A protein surface that mixes hydrophobic and charged side chains asks two things of a binder: to cover the greasy patches, and to leave the charges either paired or in water. The antirestriction protein of Xylella fastidiosa presents such a site, largely helical, to the nanobody studied here. All structures and effects on binding are a prediction model's estimates, plausible perhaps, but never measured.

Target sequence: MNTPKNPITVSEVPEGDLGFMLTQLREDLIIRSESVICIWMRRLCKHYSGALWHYYRLSNGGFYMAPDLDELLEIQVDGNGFNGKMSADAAGIVATLFGLNHLVTEVAERDAVEVLIKRHELLYEFAIGHPEATAIFDAID

Starting nanobody: QLQLVESGGGLVQAGGSMRLSCAASRNIRRYLVGWHRQAPGKQRELVAKIYFKFAYYADSVKGRFTISRDNTKNTVYLQMNSLKVEDTAVYYCAAFDPSNREYYWGQGTQVTVSS

Structure prediction before any mutation:
Amino acid sequence: MNTPKNPITVSEVPEGDLGFMLTQLREDLIIRSESVICIWMRRLCKHYSGALWHYYRLSNGGFYMAPDLDELLEIQVDGNGFNGKMSADAAGIVATLFGLNHLVTEVAERDAVEVLIKRHELLYEFAIGHPEATAIFDAID
Amino acid sequence: QLQLVESGGGLVQAGGSMRLSCAASRNIRRYLVGWHRQAPGKQRELVAKIYFKFAYYADSVKGRFTISRDNTKNTVYLQMNSLKVEDTAVYYCAAFDPSNREYYWGQGTQVTVSS
């Protein structure tokens, strides 16, 4: 079996790198995106009571946010009936995908739509290779 | 190239219902898809759009129209209920392919609401 695709790597964005999000989204979308992603985490995880969040940089140019928690989180998605446990990392990817998806349909300006779709696509591609891909894709189905 | 074909338009009495279909020539699961409309002498306006799990509606149609899709049939629908005369327009399906940043438009289907 030959080596397939170039793997997408991930690294944590250091605390204090306040400019990172300006590389990802227009300034006017940053606060909205962070707020929507966190709201989605509360909707998806009934026992979630808050945590420190970290940003993760993807080698393909994308990002996601995830809470700094060590335990598995129980994720419930209305709509498709998903109910399962996953790491906080995987849950953050799910919340970020939902948050970006929600914003794509909420904003009107074509340039804002396109940048949000770009980030959604880049994270979606990363999620395909994630160790918990099955749970992630079942949740967002 | 992606082809979009609208169908389901026609004449309907005010207060009635109608469902439009937009059949795509290939899989559009990862596309942003929308319905737009244009009445004679008016600007084309967004009616509804859908991307993965989420949809958006113009204020003029909220609660009356529902956008949905069936990925097994590569088809997007617009269910229109409680139709009003002011909904009379040519309705267009549009899709944005994020992989090549291309926008595609159908030829349109006429919807006429009579009082």
């Amino acid at each position: 079996m030959n080596t397939p695709k170039n793997p997408i790597t991930v690294s944590e964005v250091p605390e204090g790198d306040l400019g990172f999000m300006l590389t990802q989204l227009r300034e006017d979308l940053i606060i909205r995106s962070e707020s929507v992603i966190c709201i989605w985490m509360r909707r998806l995880c009934k026992h979630y009571s808050g945590a420190l969040w970290h940003y993760y940089r993807l080698s393909n140019g994308g990002f996601y946010m995830a809470p700094d928690l060590d335990e598995l989180l129980e994720i419930q998605v209305d709509g498709n009936g998903f109910n399962g446990k996953m790491s906080a990392d995987a849950a953050g990817i799910v919340a970020t995908l939902f948050g970006l998806n929600h914003l794509v349909t909420e904003v009107a300006e074509r340039d804002a739509v396109e940048v949000l779709i770009k980030r959604h696509e880049l994270l979606y591609e990363f999620a395909i290779g994630h160790p918990e891909a099955t749970a992630i894709f079942d949740a967002i189905d | 190239q992606l082809q979009l074909v609208e169908s389901g338009g026609g004449l309907v009495q005010a207060g009635g219902s109608m469902r439009l279909s937009c059949a795509a020539s290939r899989n559009i699961r990862r596309y942003l898809v929308g319905w737009h409309r244009q009445a004679p002498g008016k600007q084309r306006e967004l009616v509804a759009k859908i991307y993965f799990k989420f949809a958006y509606y113009a204020d003029s149609v909220k609660g009356r129209f529902t956008i949905s899709r069936d990925n097994t049939k590569n088809t997007v629908y617009l269910q229109m209920n409680s139709l009003k005369v002011e909904d009379t327009a040519v309705y267009y399906c549009a899709a944005f392919d994020p992989s090549n940043r291309e926008y595609y438009w159908g030829q349109g289907t006429q919807v006429t609401v009579s009082s």

Residues are numbered sequentially along each chain, without an antibody scheme. Initially the binder's CDR2 loop lies across target Asn101, Thr105 and His120, CDR1 reaches target Glu121 and Tyr124, and CDR3 meets target Arg110, Glu114 and Ile117. Each design is made from, and compared with, the best so far, called the incumbent.

## Design 1

R30F/D97K/P98A ranks far higher than the start and becomes the incumbent. Binder Phe30 gives up arginine's salt bridge to target Glu121 and lies against that residue and Tyr124. Binder Ala98 touches target Glu114 and Ile117, where proline touched Ile117 and Glu121, while binder Lys97 finds no steady partner. Binder Leu32 and Phe96 also gain contact with target Val113. Better packing may outweigh the lost charge pair, but no single replacement can be credited.

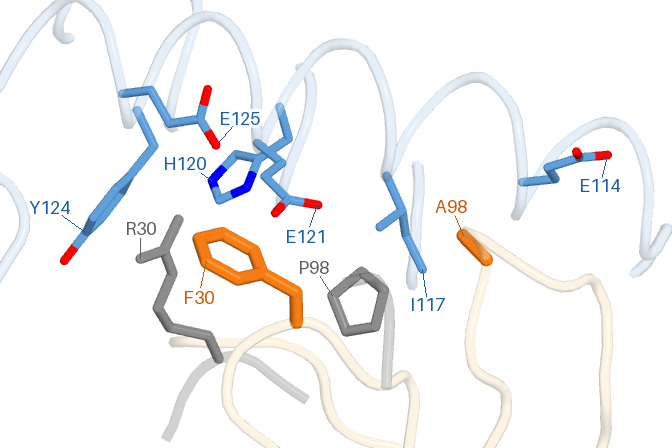
R30F and P98A, with old side chains gray and new ones orange, beside target Ile117, Glu121 and Tyr124 in blue. Only one of the repeated predictions is pictured each time, with dashes for its possible hydrogen bonds; only those that persist from model to model count as bonds in the text.

## Design 2

R29G/F30R/A55M comes out behind in the prediction. Binder Gly29 loses a hydrogen bond to target Tyr124, and binder Met55, like alanine, only grazes target Thr105. The restored Arg30 pairs with target Glu125, but the binder's packing shifts from target Val113 toward Ile117, undoing part of the earlier rearrangement.

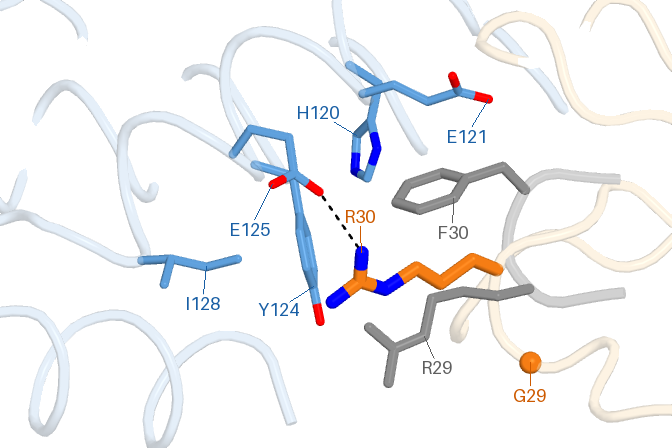
F30R and R29G near target Tyr124 and Glu125.

## Design 3

L32V/I50V/Y103W ranks far lower, and the nanobody cannot be placed reliably. In the incumbent, Leu32 meets target Val113, Ile50 brushes target Thr105, and Tyr103 rests on target Arg110. Shortening two side chains while enlarging another may spoil the fit.

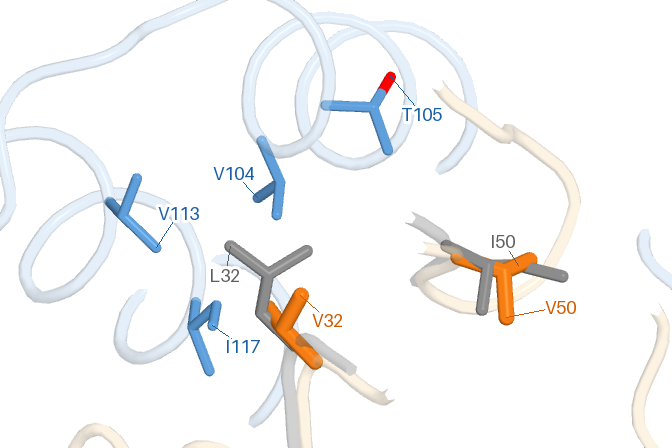
L32V and I50V near target Thr105 and Val113.

## Design 4

Y51R alone underperforms severely in silico, leaving no dependable binding geometry. Binder Tyr51 normally nestles among target Asn101, Val104, Ile117 and His120, hydrogen bonding to the histidine. A flexible, charged arginine probably suits this partly hydrophobic niche poorly.

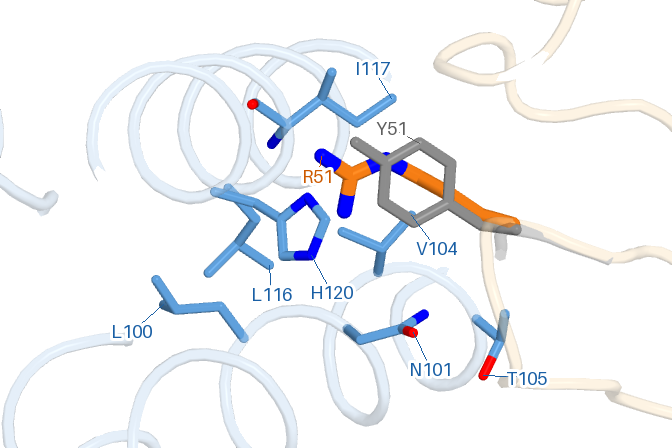
Y51R, laid onto the incumbent's pose, among target Val104, Ile117 and His120.

## Design 5

A55V is predicted to diminish binding greatly, and no convincing complex emerges. Binder Ala55 hardly reaches target Thr105, so contacts do not explain the loss. A branched side chain might disturb the shape of CDR2.

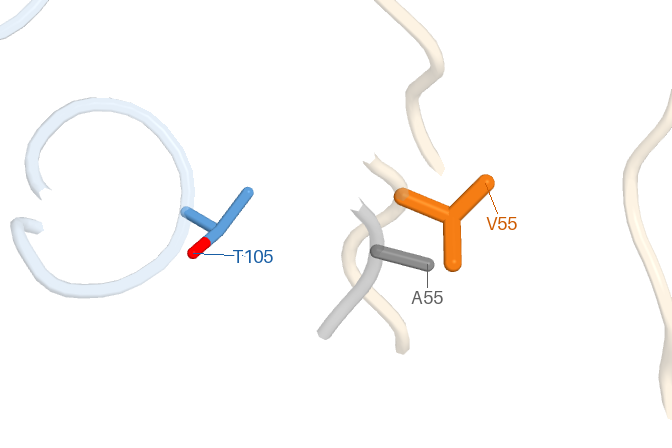
A55V beside target Thr105.

## Design 6

F30H/Y56F/F96I falls far behind in the prediction. Binder positions 30 and 56 keep their partners. However, binder Phe96 covered target Arg110, Val113 and Glu114, whereas isoleucine merely skims target Ile117. Losing the broad ring is a likely cause, though it is not tested alone.

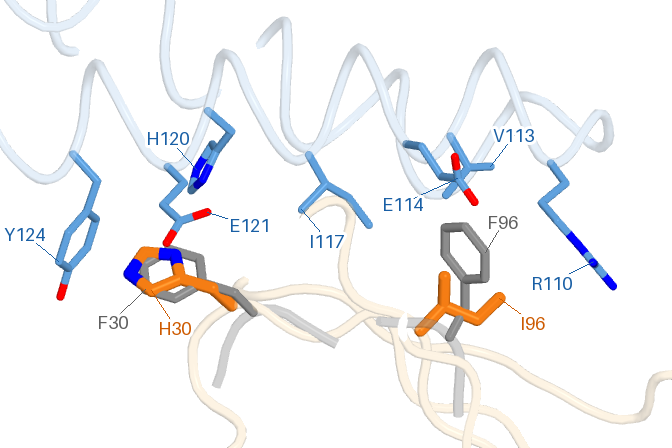
F30H and F96I with target Arg110, Val113, Glu114 and Tyr124.

## Design 7

With F30R/A55Y, the nanobody ranks lower. Binder Arg30 again pairs with target Glu125, and packing on target Val113 again disappears, suggesting that this salt bridge is a poor trade. Binder Tyr55 makes only glancing contact, yet the complex persists, so size alone cannot explain the effect of valine there.

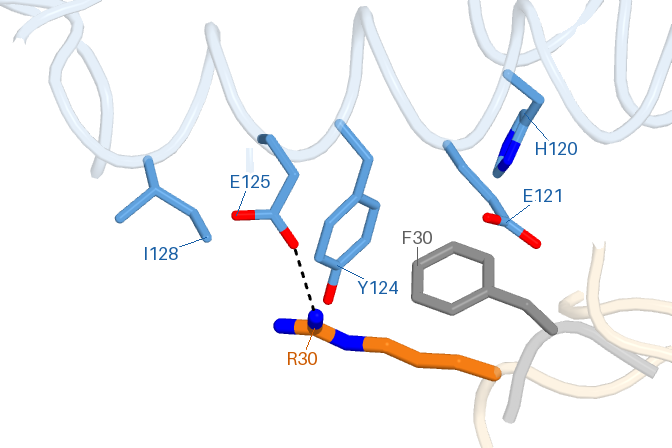
F30R near target Glu121, Tyr124 and Glu125.

## Design 8

R101S is predicted to boost binding and is carried forward. Binder Arg101 leaned on target Glu114 and formed a salt bridge with it; serine offers a hydrogen bond instead. The gain belongs to this one replacement. Serine may cost less to immobilize, and it removes a positive charge near target Arg110.

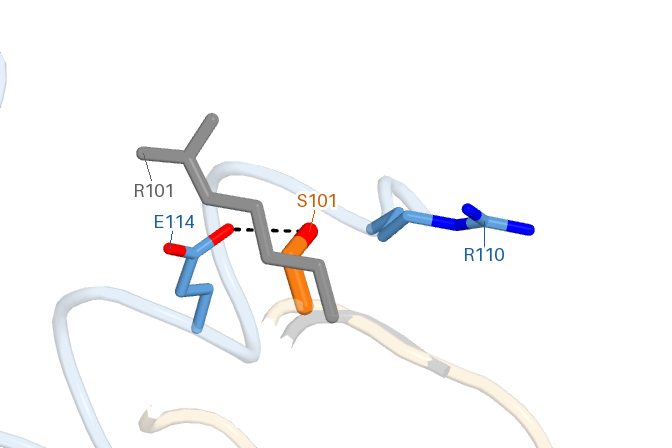
R101S beside target Arg110 and Glu114.

## Design 9

F30R/K53G/Y56F ranks far below the new incumbent. Binder Arg30 brings the same packing shift as before, and Phe56 still meets target Thr105. Binder Gly53 loses lysine's contact with target Asp141 and may loosen the loop, plausibly adding to the penalty.

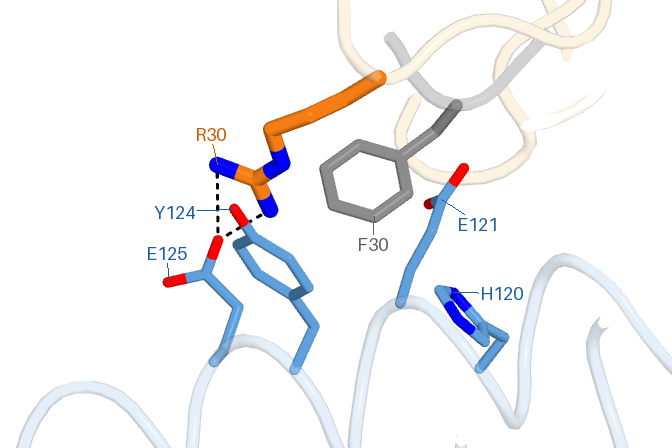
F30R with target Tyr124 and Glu125.

## Design 10

I50N/Y51L/Y56L underperforms heavily in silico, with no trustworthy placement. The binder loses the rings that met target His120 and Thr105, while its hydrophobic position 50 turns polar. The loss of Tyr51 is suspect, given design 4, but any of these could contribute.

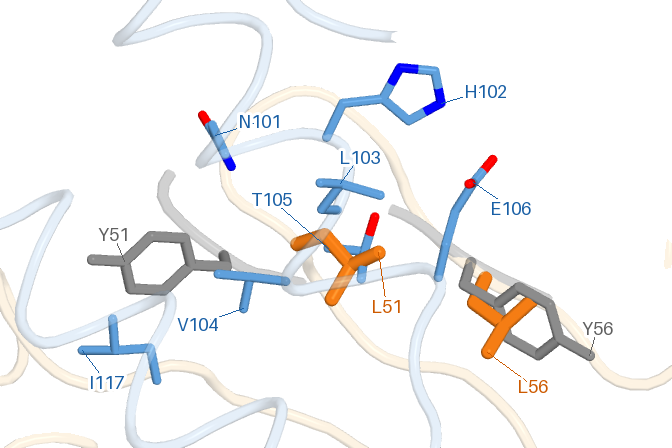
Y51L and Y56L, laid onto the incumbent's pose, near target Asn101, Val104 and Thr105.

## Design 11

For F52T/A55L, predicted binding drops sharply, and the orientation becomes uncertain. Binder Phe52 lay against target His120 and Tyr124, rings that threonine is probably too small to span. Position 55 is itself sensitive, so the causes cannot be separated.

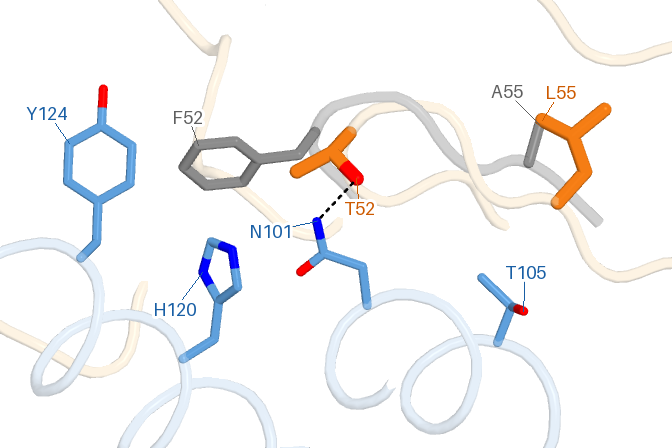
F52T and A55L near target Thr105, His120 and Tyr124.

## Design 12

F30Y/Y103G ranks much lower. Binder Tyr30 preserves the packing on target Glu121 and Tyr124, but binder Gly103 abandons target Arg110. That lost contact, or glycine's flexibility, seems the likelier cause, although the added hydroxyl may also matter.

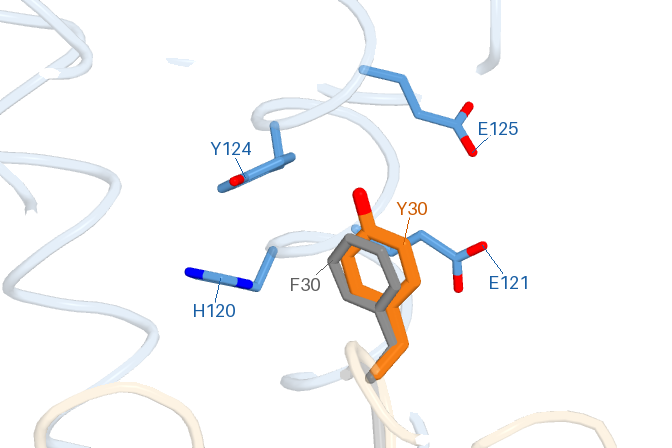
F30Y beside target Glu121 and Tyr124.

## Design 13

F30H/F54D comes out far behind in the prediction. Binder His30 keeps target Tyr124 but loses Glu121. Binder Asp54 hydrogen bonds to the backbone of target His102, yet surrenders phenylalanine's packing on target Trp40 and Phe98. Stripping water from a carboxylate near those rings is probably costly.

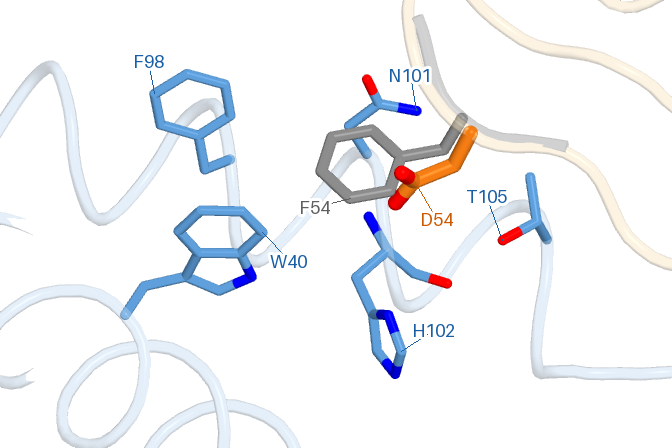
F54D near target Trp40, Phe98 and His102.

## Design 14

F54S/Y103D outperforms the incumbent in silico and takes its place. Binder Ser54 also relinquishes target Trp40 and Phe98, but it is neutral and hydrogen bonds to target Asn101. Binder Asp103 turns packing on target Arg110 into a salt bridge. Either replacement could drive the gain; together they show that neither position strictly needs a ring.

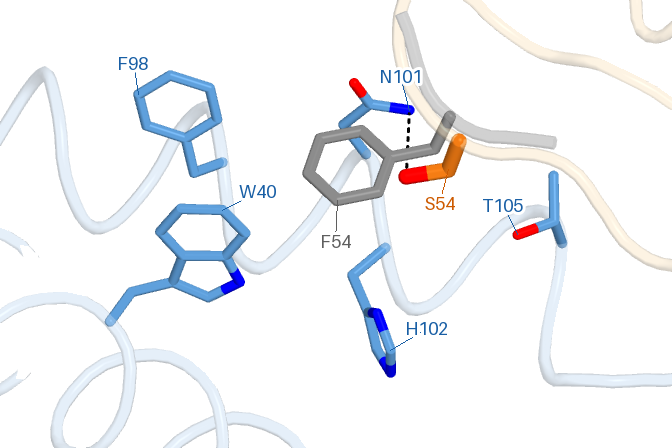
F54S near target Trp40, Asn101 and Thr105.

## Design 15

Y51F/F96L/N100T ranks far lower. Binder Phe51 retains the ring contacts but lacks the hydroxyl that bonded to target His120. Binder Leu96 only brushes the patch that phenylalanine covered, and position 100 still has no lasting contact. Both the missing hydrogen bond and the thinner packing may count.

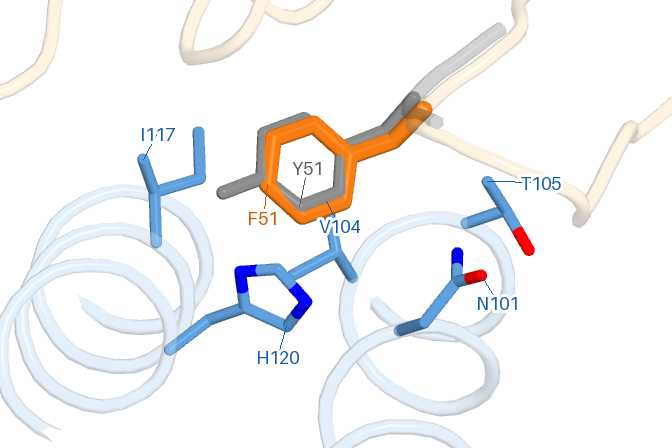
Y51F among target Val104, Ile117 and His120.

## Design 16

S54F/F96Y is predicted to diminish binding. Binder Phe54 regains target Trp40 and Phe98 at the expense of serine's hydrogen bond, while binder Tyr96 keeps its packing and adds a hydrogen bond to target Glu114. Meanwhile, the backbone of binder Ser101 loses its bond to target Arg110. The added contacts apparently do not repay those lost.

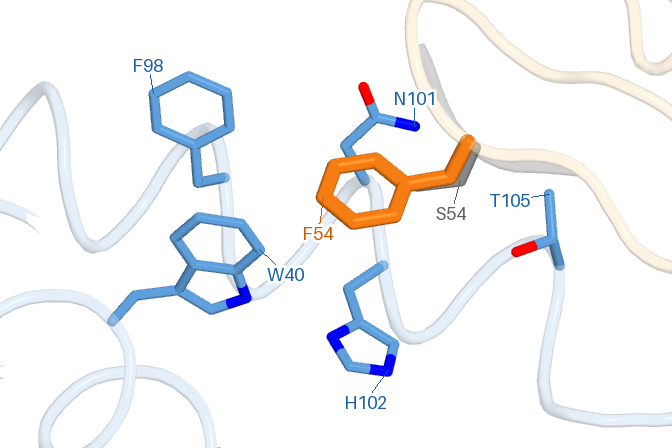
S54F near target Trp40, Phe98 and Asn101.

## Design 17

Y51W/S54L/A98R trails far behind in the prediction and yields no well-defined complex. All three replacements enlarge binder side chains that already touch the target, around its Asn101 and Ile117. Crowding is a reasonable inference, though its source is unresolved.

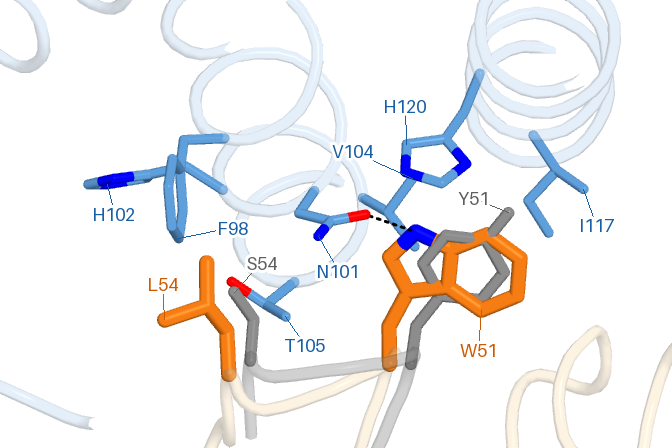
Y51W and S54L near target Asn101, Ile117 and His120.

## Design 18

A98H ranks lower, so the incumbent stands. Binder His98 keeps target Glu114 but loses Ile117, and binder Leu32 parts from target Val113. A new salt bridge from binder Lys97 to target Glu121 does not compensate. Alanine probably lets the loop sit closer to the helix.

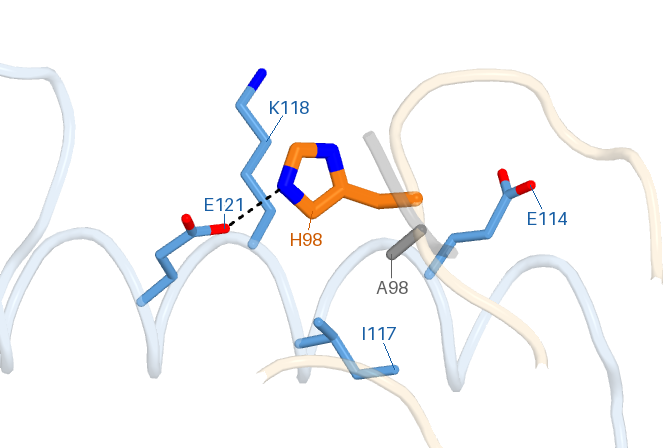
A98H beside target Glu114, Ile117 and Glu121.

## What the target asks of a binder

The best overall is design 14, which ranks far above the start and carries R30F/F54S/D97K/P98A/R101S/Y103D.

Final sequence: QLQLVESGGGLVQAGGSMRLSCAASRNIRFYLVGWHRQAPGKQRELVAKIYFKSAYYADSVKGRFTISRDNTKNTVYLQMNSLKVEDTAVYYCAAFKASNSEDYWGQGTQVTVSS

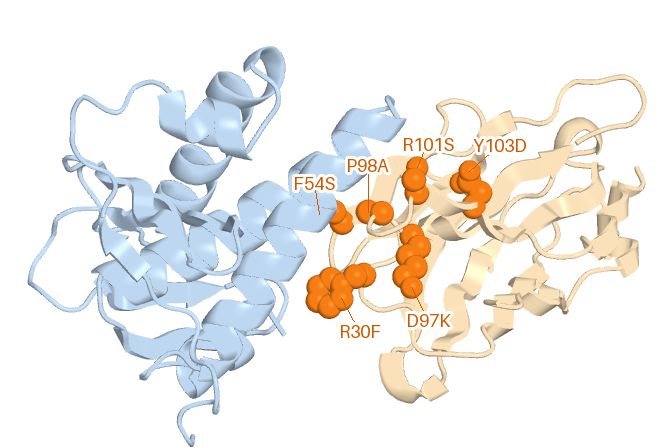
The final complex, with the target pale blue, the binder pale orange and side chains that differ from the start as orange spheres.

The predictions favor an aromatic core on the binder. Its Tyr51 fills the niche at target Val104 and Ile117 and bonds to His120. Its Phe30 and Phe52 both meet target Tyr124, and its Phe96 and Leu32 cover target Val113. Of these, only Tyr51 is tested alone.

Around that core, short polar side chains fare well: binder Ser54 at target Asn101, binder Ser101 at target Glu114, and binder Asp103 at target Arg110. Binder Lys53 retains its contact with target Asp141, and alanine is preferred at binder positions 55 and 98.

The predictions discourage arginine at binder positions 30 and 51, aliphatic replacements for Phe96 and, more tentatively, aspartate at 54 or glycine at 53 or 103. They also caution against gaining a salt bridge at the price of hydrophobic packing on the target's helices.